Refining a minibinder against 4-carboxymuconolactone decarboxylase

The starting design was an 83-residue helical minibinder modelled against 4-carboxymuconolactone decarboxylase. Every structure and effect described here came from prediction, and binding was never measured.

Target sequence: MDENQRYQEGLNVRRAVLGETHVQRSLENITPFNGEFQEMITRHAWGDIWTRPGLSRHTRSLITIAMLIGMNREGELRLHLRAAKNNGVSRDEIKEVLMQSAIYCGIPAANASFHLAESVWDELGVESL

Starting binder: SRRRRLRLARRIAQAYERLMEDPGDPELRERLQDLLWVFASRNGMYGYDFNDPEDVDAILDELERKYPDFLRENHPGYLELRR

Predicted complex (target, then binder):
């Protein structure tokens, strides 16, 4: 597979995972300074990893959320919480990951991540649902 | 609560109507998808692809099965668009 094919496949998967609106905004924000890095992400994160058949997008989304909780990456965690529906991940499944993270990432990280998830539900207009 | 469940049904019907008025608007599509996500999860409907029109139709069919009187009485425009 040549690099252009890898990029296009990566972009397709990126849109499926993160949502068309988010990805379109990211593409519009590409600059001469960050362009090569953004292409690398699309090729390798999306084209190489998220395309692998060994785990479903559902499982990959859960794993990604767990890693981001542990690394305390609020911006990326917020993004993947918003994207969860695109990968078939329910709010109940996210709660299970948050509960799990209290044991393996620590109570403070889990607590912060619960608050972040609730803020995302509020932004989506589904917090009371 | 019954009030919360009917509020979700109302919001889904309204979001569908808005999307049908402007089907190319990705924000309207995503709004409907967020509401369907809550409904599907609440009702044990797992593994649905909210970008697949057949899957969206299946979730909306379940909404109509659960709340037929409410939708008929309060959201006839939604039902008209679903035909």
């Amino acid at each position: 597979m040549d690099e252009n094919q890898r990029y296009q496949e990566g972009l397709n998967v990126r849109r499926a995972v993160l949502g068309e609106t988010h990805v379109q905004r990211s593409l519009e924000n590409i600059t001469p300074f960050n362009g090569e890095f953004q292409e690398m992400i699309t090729r390798h994160a999306w084209g190489d990893i998220w395309t692998r058949p060994g785990l479903s997008r559902h499982t990959r989304s859960l794993i990604t959320i767990a890693m981001l909780i542990g690394m305390n990456r609020e911006g990326e965690l917020r993004l993947h919480l918003r994207a969860a529906k695109n990968n078939g991940v329910s709010r109940d499944e996210i709660k299970e990951v948050l509960m799990q993270s209290a044991i393996y990432c620590g109570i403070p990280a889990a607590n912060a991540s619960f608050h972040l998830a609730e803020s995302v539900w509020d932004e989506l207009g589904v917090e009371s649902l | 609560s019954r009030r919360r469940r009917l509020r979700l049904a109302r919001r889904i019907a309204q979001a569908y109507e808005r999307l049908m008025e402007d089907p190319g608007d990705p924000e309207l599509r995503e709004r409907l998808q967020d509401l369907l996500w809550v409904f599907a999860s609440r009702n044990g409907m797992y593994g649905y692809d909210f970008n697949d029109p057949e899957d969206v139709d299946a979730i909306l069919d379940e909404l109509e099965r659960k709340y037929p009187d409410f939708l008929r009485e309060n959201h006839p425009g939604y039902l008209e668009l679903r035909r």

The binder's second helix made most of the contact. Its W37 lay against target K85, V89, S90, R91 and W121, and its D34 formed a salt bridge with target K85. Binder E30 hydrogen-bonded to target T21, and binder R31 to the backbone of target L124. Binder R4 and L8, on the first helix, joined V38 against the target's C-terminal tail, while F50, in the loop after the second helix, rested on target K85. Each round made replacements in the incumbent, the best binder so far, and was judged against it.

Round 1. R7S and L8T changed the first helix, where R7 grazed target S128 and L129, and L8 leaned on L129. The pair was predicted to weaken binding, and the incumbent stayed. The variant could not be placed reliably. Smaller, polar side chains may have covered the target's tail less well.

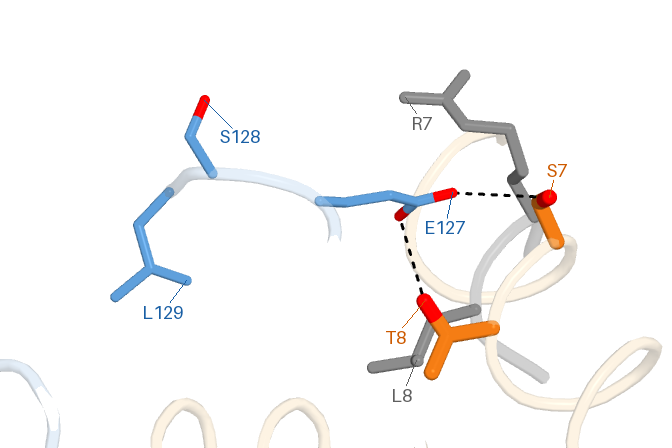
R7S and L8T near target E127, S128 and L129, with old side chains gray, new ones orange and target residues blue. Dashes in these pictures mark polar contacts in a single prediction; the discussion ignores those that don't recur across predictions.

Round 2. E30T replaced the glutamate bonded to target T21, and F50Y added a hydroxyl to the ring against target K85. Predicted affinity was essentially unchanged, so neither was kept. T30 lost the hydrogen bonds and Y50 only brushed the lysine, but binder W37 gained contact with target A84, which may have compensated.

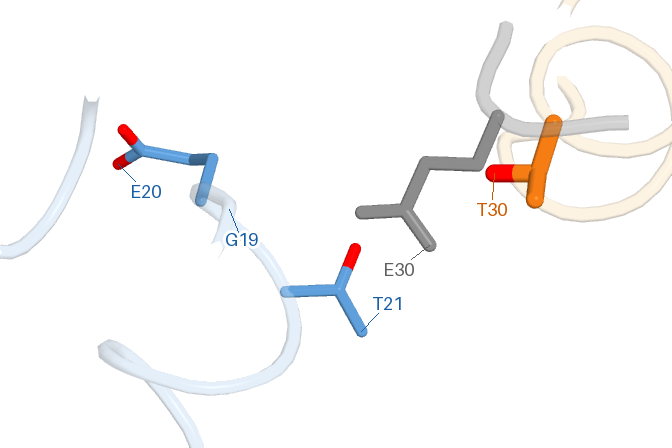
E30T beside target G19, E20 and T21.

Round 3. R5Q, S41N, D49A and F50L came together. R5 and D49 had no lasting contacts, S41 skimmed target S90 from the second helix, and F50 lay on target K85. The modelled interaction got stronger, making this the incumbent. N41 rested against target R91 and hydrogen-bonded to its backbone, L50 formed a backbone-to-backbone bond with target K85, and binder Y46 bonded to target D92. These bonds plausibly helped, though no replacement could be credited alone.

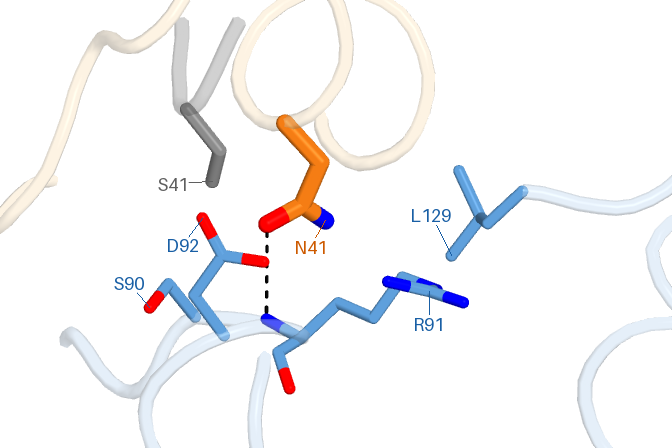
S41N with target S90, R91, D92 and L129.

Round 4. R4K, M20A, N41Q and Y48L were tried next. R4 lay against target E127, M20 was away from the interface, N41 held the backbone of target R91, and Y48 lightly touched target K85 and G88. This variant was expected to be a much weaker binder and was dropped. No dependable complex emerged. Glutamine's extra methylene may have pushed the amide out of register with the target backbone.

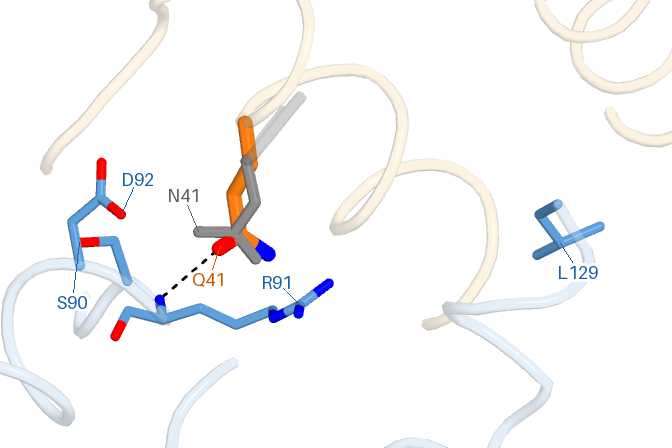
N41Q with target S90, R91, D92 and L129.

Round 5. R7M removed an arginine that now formed a salt bridge with target E127, while G47A added a methyl group to a loop glycine near target G88. Together they were predicted to diminish binding sharply and were discarded. The binder's position became uncertain. Either the lost charge pair or a loop that needed glycine's flexibility could have been responsible.

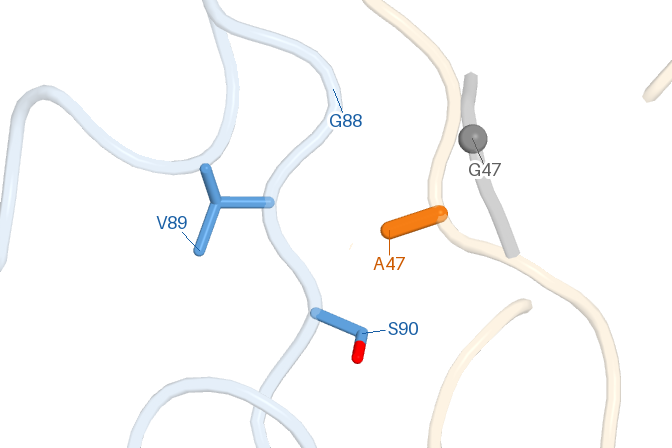
G47A, laid onto the earlier pose, near target G88, V89 and S90.

Round 6. R31Q shortened the side chain bonded to the backbone of target L124, and Y48R put a positive charge where tyrosine had grazed target K85 and G88. The change was expected to reduce affinity and was not adopted. Q31 made no persistent contact, while R48 remained marginal. Arginine probably suited position 31 because it could reach exposed carbonyls at the end of a target helix.

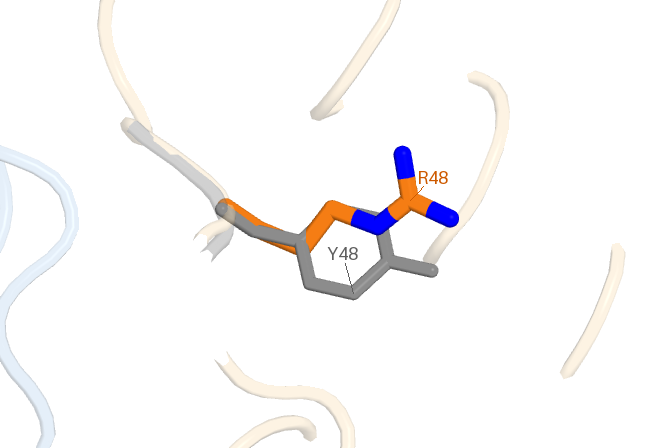
Y48R, with no target residue close enough to be drawn.

Round 7. R4Y altered the residue against target E127, and R29Q, R31L and D34R altered the second helix. R29 had paired with target E20, R31 had bonded to target L124, and D34 had paired with target K85. The modelled interaction got far weaker, leaving the incumbent in place. There was no trustworthy pose to inspect, but several polar links had been removed at once, and R34 would probably have repelled target R82 and K85.

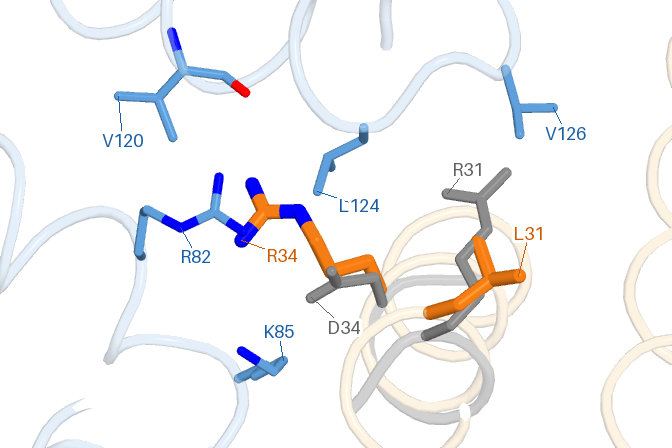
D34R and R31L, laid onto the earlier pose, with target R82, K85, V120, L124 and V126.

Round 8. E30R reversed the charge of the residue bonded to target T21, and Q33H replaced a glutamine lying against target K85. A large drop in affinity was predicted, so both were rejected, and the binder found no convincing placement. Since threonine had been tolerated at position 30, a positive charge near target R25 was a likelier problem than the missing hydrogen bond, though H33 may have contributed.

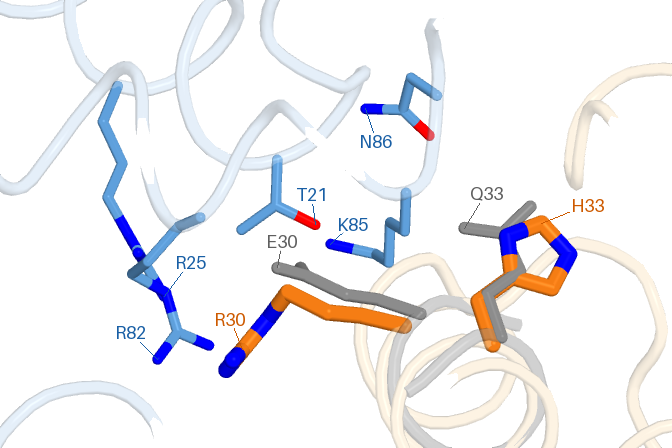
E30R and Q33H, laid onto the earlier pose, with target T21, R25, R82, K85 and N86.

Round 9. I12A trimmed a first-helix residue outside the interface, and Y48L replaced the tyrosine at the fringe of target K85 and G88. The pair was predicted to boost binding and was carried forward. Neither residue gained contacts, but binder N41 added hydrogen bonds to target D92, and binder W37 traded target S90 for A84. The benefit seemed indirect, perhaps from a small change in how the binder sat.

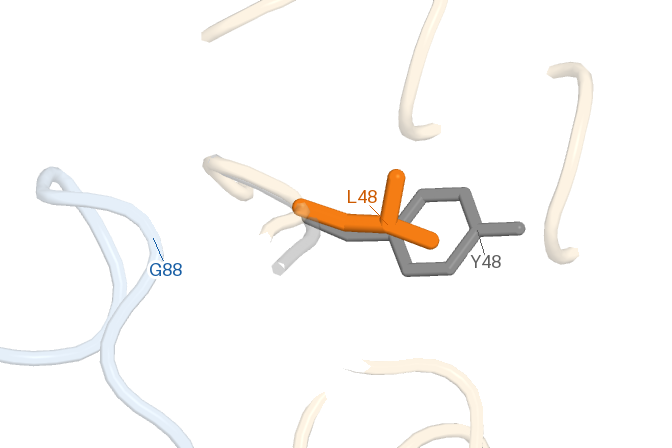
Y48L near target G88.

Round 10. R42E reversed a second-helix charge that had contacted and hydrogen-bonded to target L129. Y46G removed a loop tyrosine that had touched target S90 and bonded to D92. The result was expected to be a stronger binder and became the incumbent. E42 formed a salt bridge with target R91, and binder D34 gained one with target R82. A better charge match to this basic patch may have outweighed the loss of the bonds to target D92.

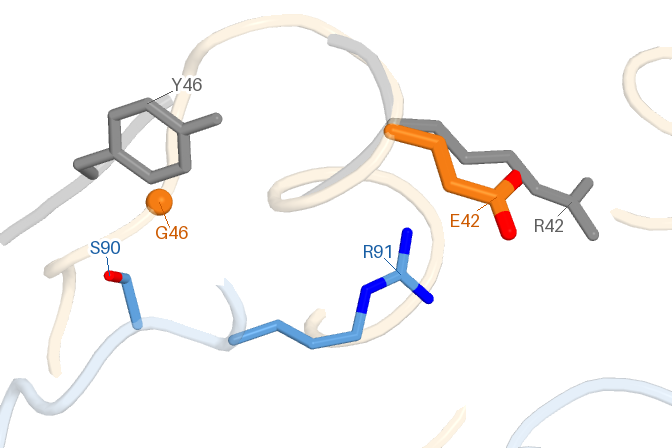
Y46G and R42E near target S90 and R91, with the old binder laid onto the new pose.

Round 11. L35D replaced a second-helix leucine against target G125, and N51D replaced a loop asparagine bonded to the backbones of target A16 and N86. These were predicted to weaken binding greatly and were left behind. D35 made no stable contact, and D51 lost both backbone bonds despite gaining a salt bridge with target R57. Aspartate cannot donate hydrogen bonds as asparagine does, and it was probably a poor substitute for leucine's nonpolar surface.

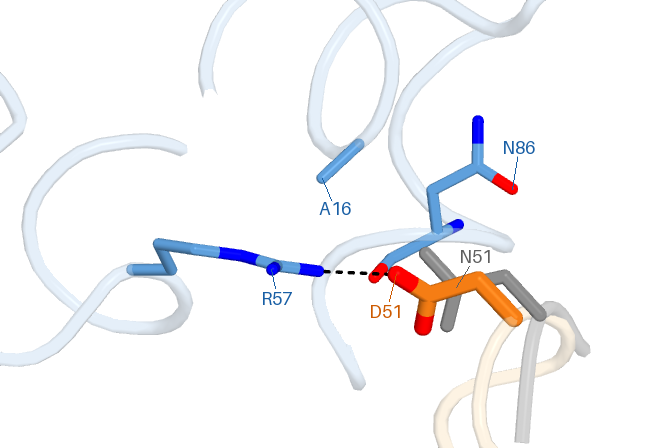
N51D with target A16, R57 and N86.

Round 12. L8H, E30T, N41S and L50M touched separate parts of the interface. L8 had met target G125 and V126, E30 target T21, N41 target R91, and L50 target K85. The combination was expected to reduce affinity severely, and the incumbent held. No reliable pose remained. Returning to serine probably gave up the bond to target R91, but the cause could not be isolated.

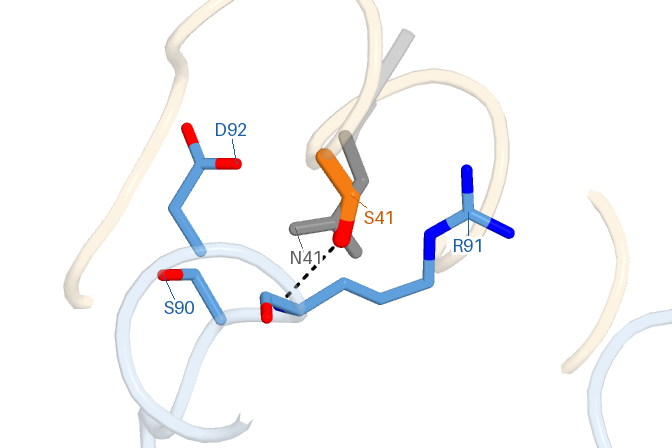
N41S beside target S90, R91 and D92.

Round 13. R11K changed a first-helix arginine resting on target V126, and L50Y enlarged the leucine against target K85. Predicted binding fell steeply, and neither was retained. The complex was too uncertain to explain why. Tyrosine had been tolerated at position 50 in round 2, so any crowding would have depended on the since-altered loop.

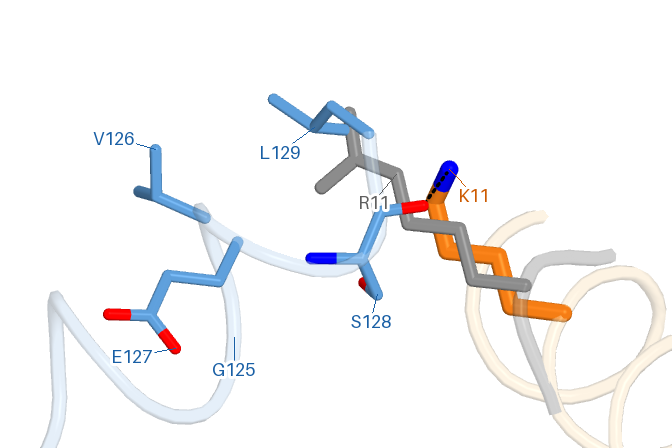
R11K along target G125, V126, E127, S128 and L129.

Round 14. E30K put lysine in place of the glutamate bonded to target T21, and G47N replaced the glycine skirting target G88 and S90. The modelled interaction weakened drastically, with no credible pose, and the variant was set aside. This echoed both the charge reversal of round 8 and the glycine loss of round 5, so either could have been at fault.

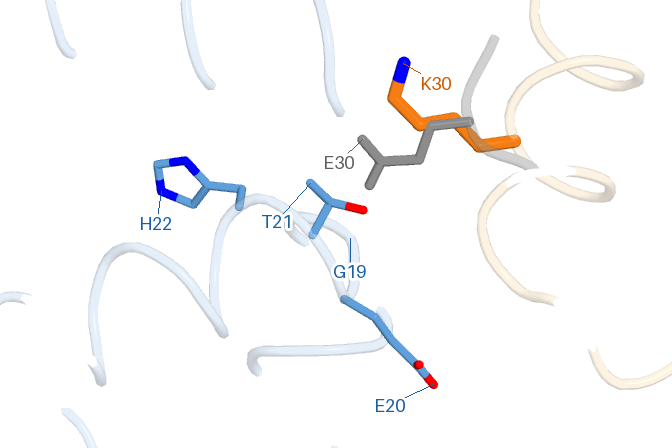
E30K beside target G19, E20, T21 and H22.

Round 15. R11A cut back the arginine on target V126, while I59V shortened a third-helix residue remote from the interface. They were expected to enhance affinity, and both were kept. A11 only brushed target V126, but binder R31 gained a bond to the backbone of target G125. Less bulk may have let the target's tail settle closer to the second helix.

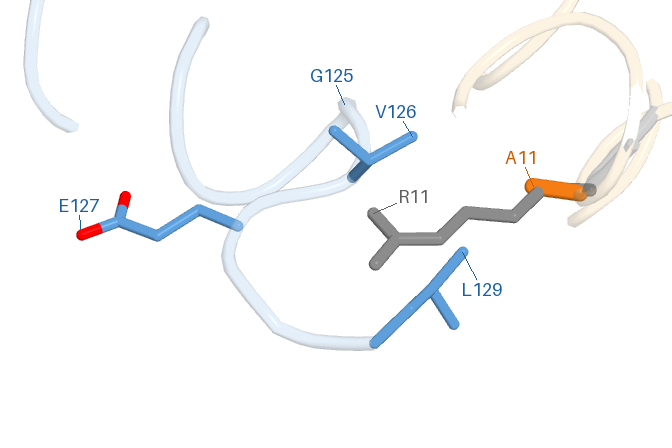
R11A near target G125, V126, E127 and L129.

Round 16. V38M lengthened the valine against target L124 and G125, and E42Q neutralized the partner of target R91. Predicted binding hardly moved, and the incumbent stayed. M38 kept only target L124, Q42 lost the salt bridge, and binder W37 gained target I94. The charge pair therefore appeared dispensable, at least alongside M38.

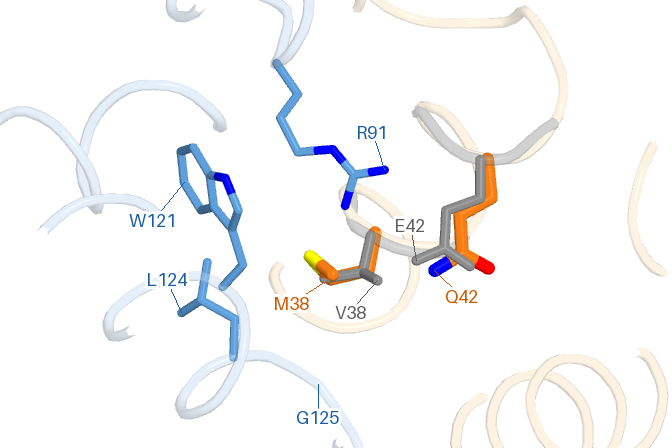
V38M and E42Q with target R91, W121, L124 and G125.

Round 17. L48E and A49I changed loop residues in light contact with target K85 and G88, and in A49's case N86. The variant was expected to be a far weaker binder and was not pursued. Both contacts stayed slight, while binder N51 lost its bond to target N86 and binder R31 its bond to target G125. The branched isoleucine or the new charge may have displaced the loop.

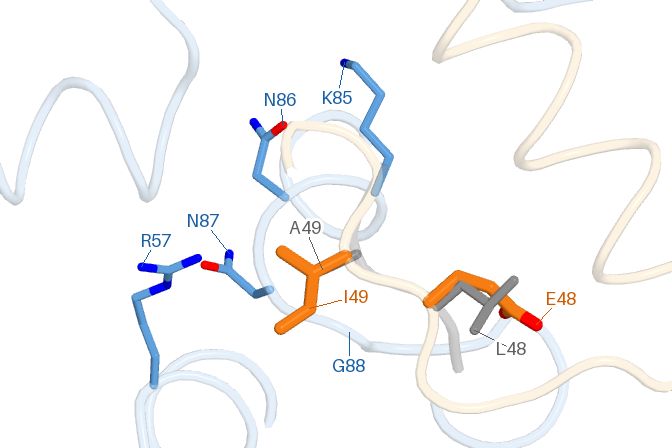
A49I and L48E with target R57, K85, N86, N87 and G88.

Round 18. R3E and R4K changed the start of the first helix, where R3 had no regular target partner and R4 grazed target V126. The pair was predicted to strengthen binding and took over as incumbent. E3 stayed clear of the target and K4 just reached target E127, so contacts did not explain the gain. Less repulsion within this arginine-rich stretch may have steadied the helix.

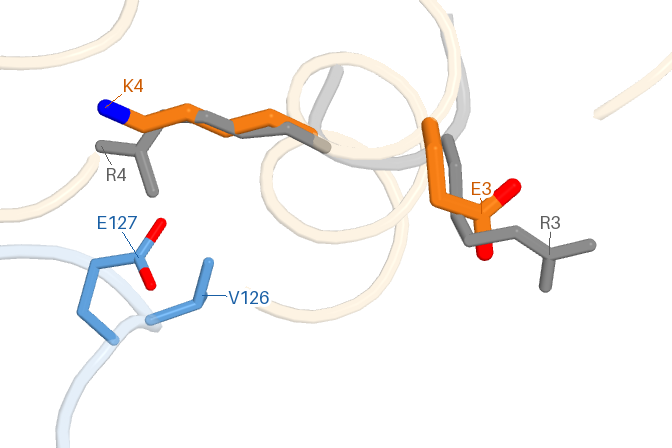
R4K and R3E near target V126 and E127.

Round 19. K4E reversed the charge beside target E127, and G47I put a branched side chain next to target G88, V89 and S90. These were predicted to diminish binding markedly and were rejected. The binder could not be positioned with confidence. Repulsion from target E127 was possible, as was strain or crowding in the loop.

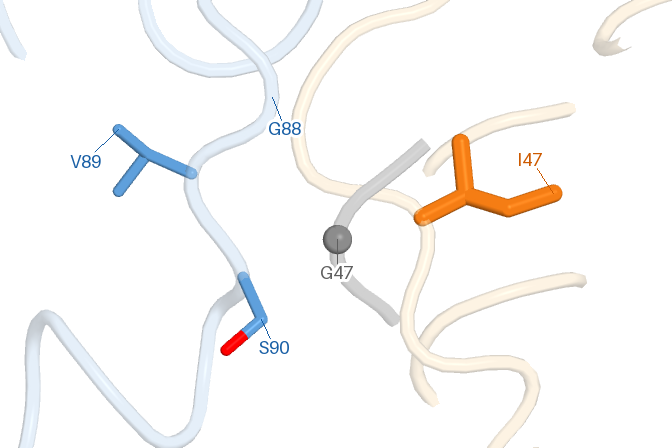
G47I, laid onto the earlier pose, near target G88, V89 and S90.

The best design was the incumbent from round 18, expected to be a much stronger binder than the start, with a confidently modelled interface. It carried R3E, R4K, R5Q, R11A, I12A, S41N, R42E, Y46G, Y48L, D49A, F50L and I59V.

Final binder: SREKQLRLARAAAQAYERLMEDPGDPELRERLQDLLWVFANENGMGGLALNDPEDVDAVLDELERKYPDFLRENHPGYLELRR

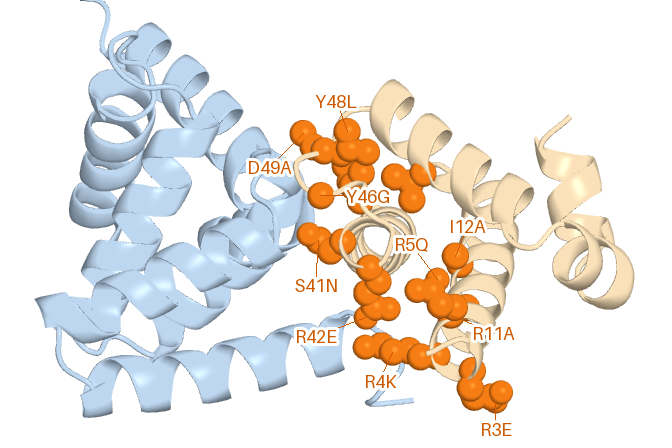
The final complex, with the target pale blue, the binder pale orange and side chains that differ from the start as orange spheres.

The predictions favored an interface centered on the binder's second helix. W37, never varied, supplied a large aromatic surface against target A84, K85, S90, R91, W121 and L124. Around it, binder D34 paired with target R82 and K85, binder R29 with target E20, and binder E42, less critically, with target R91. Nonpolar binder L8, L35 and V38 covered target V126, G125 and L124, respectively.

Hydrogen bonds to the target's backbone were a recurring feature. The favored binder residues were arginine at 31 for target E123 to G125, arginine at 7 for target V126, asparagine at 41 for target R91, asparagine at 51 for target A16 and N86, and glutamate at 30 for target E20 and T21. The binder's loop fared best with G47, A49 and L50.

The predictions argued against positive charge at binder positions 30 and 34, aspartate at 35 or 51, any side chain at 47, and added bulk at 49. Because these replacements always came with others, each warning remained an inference.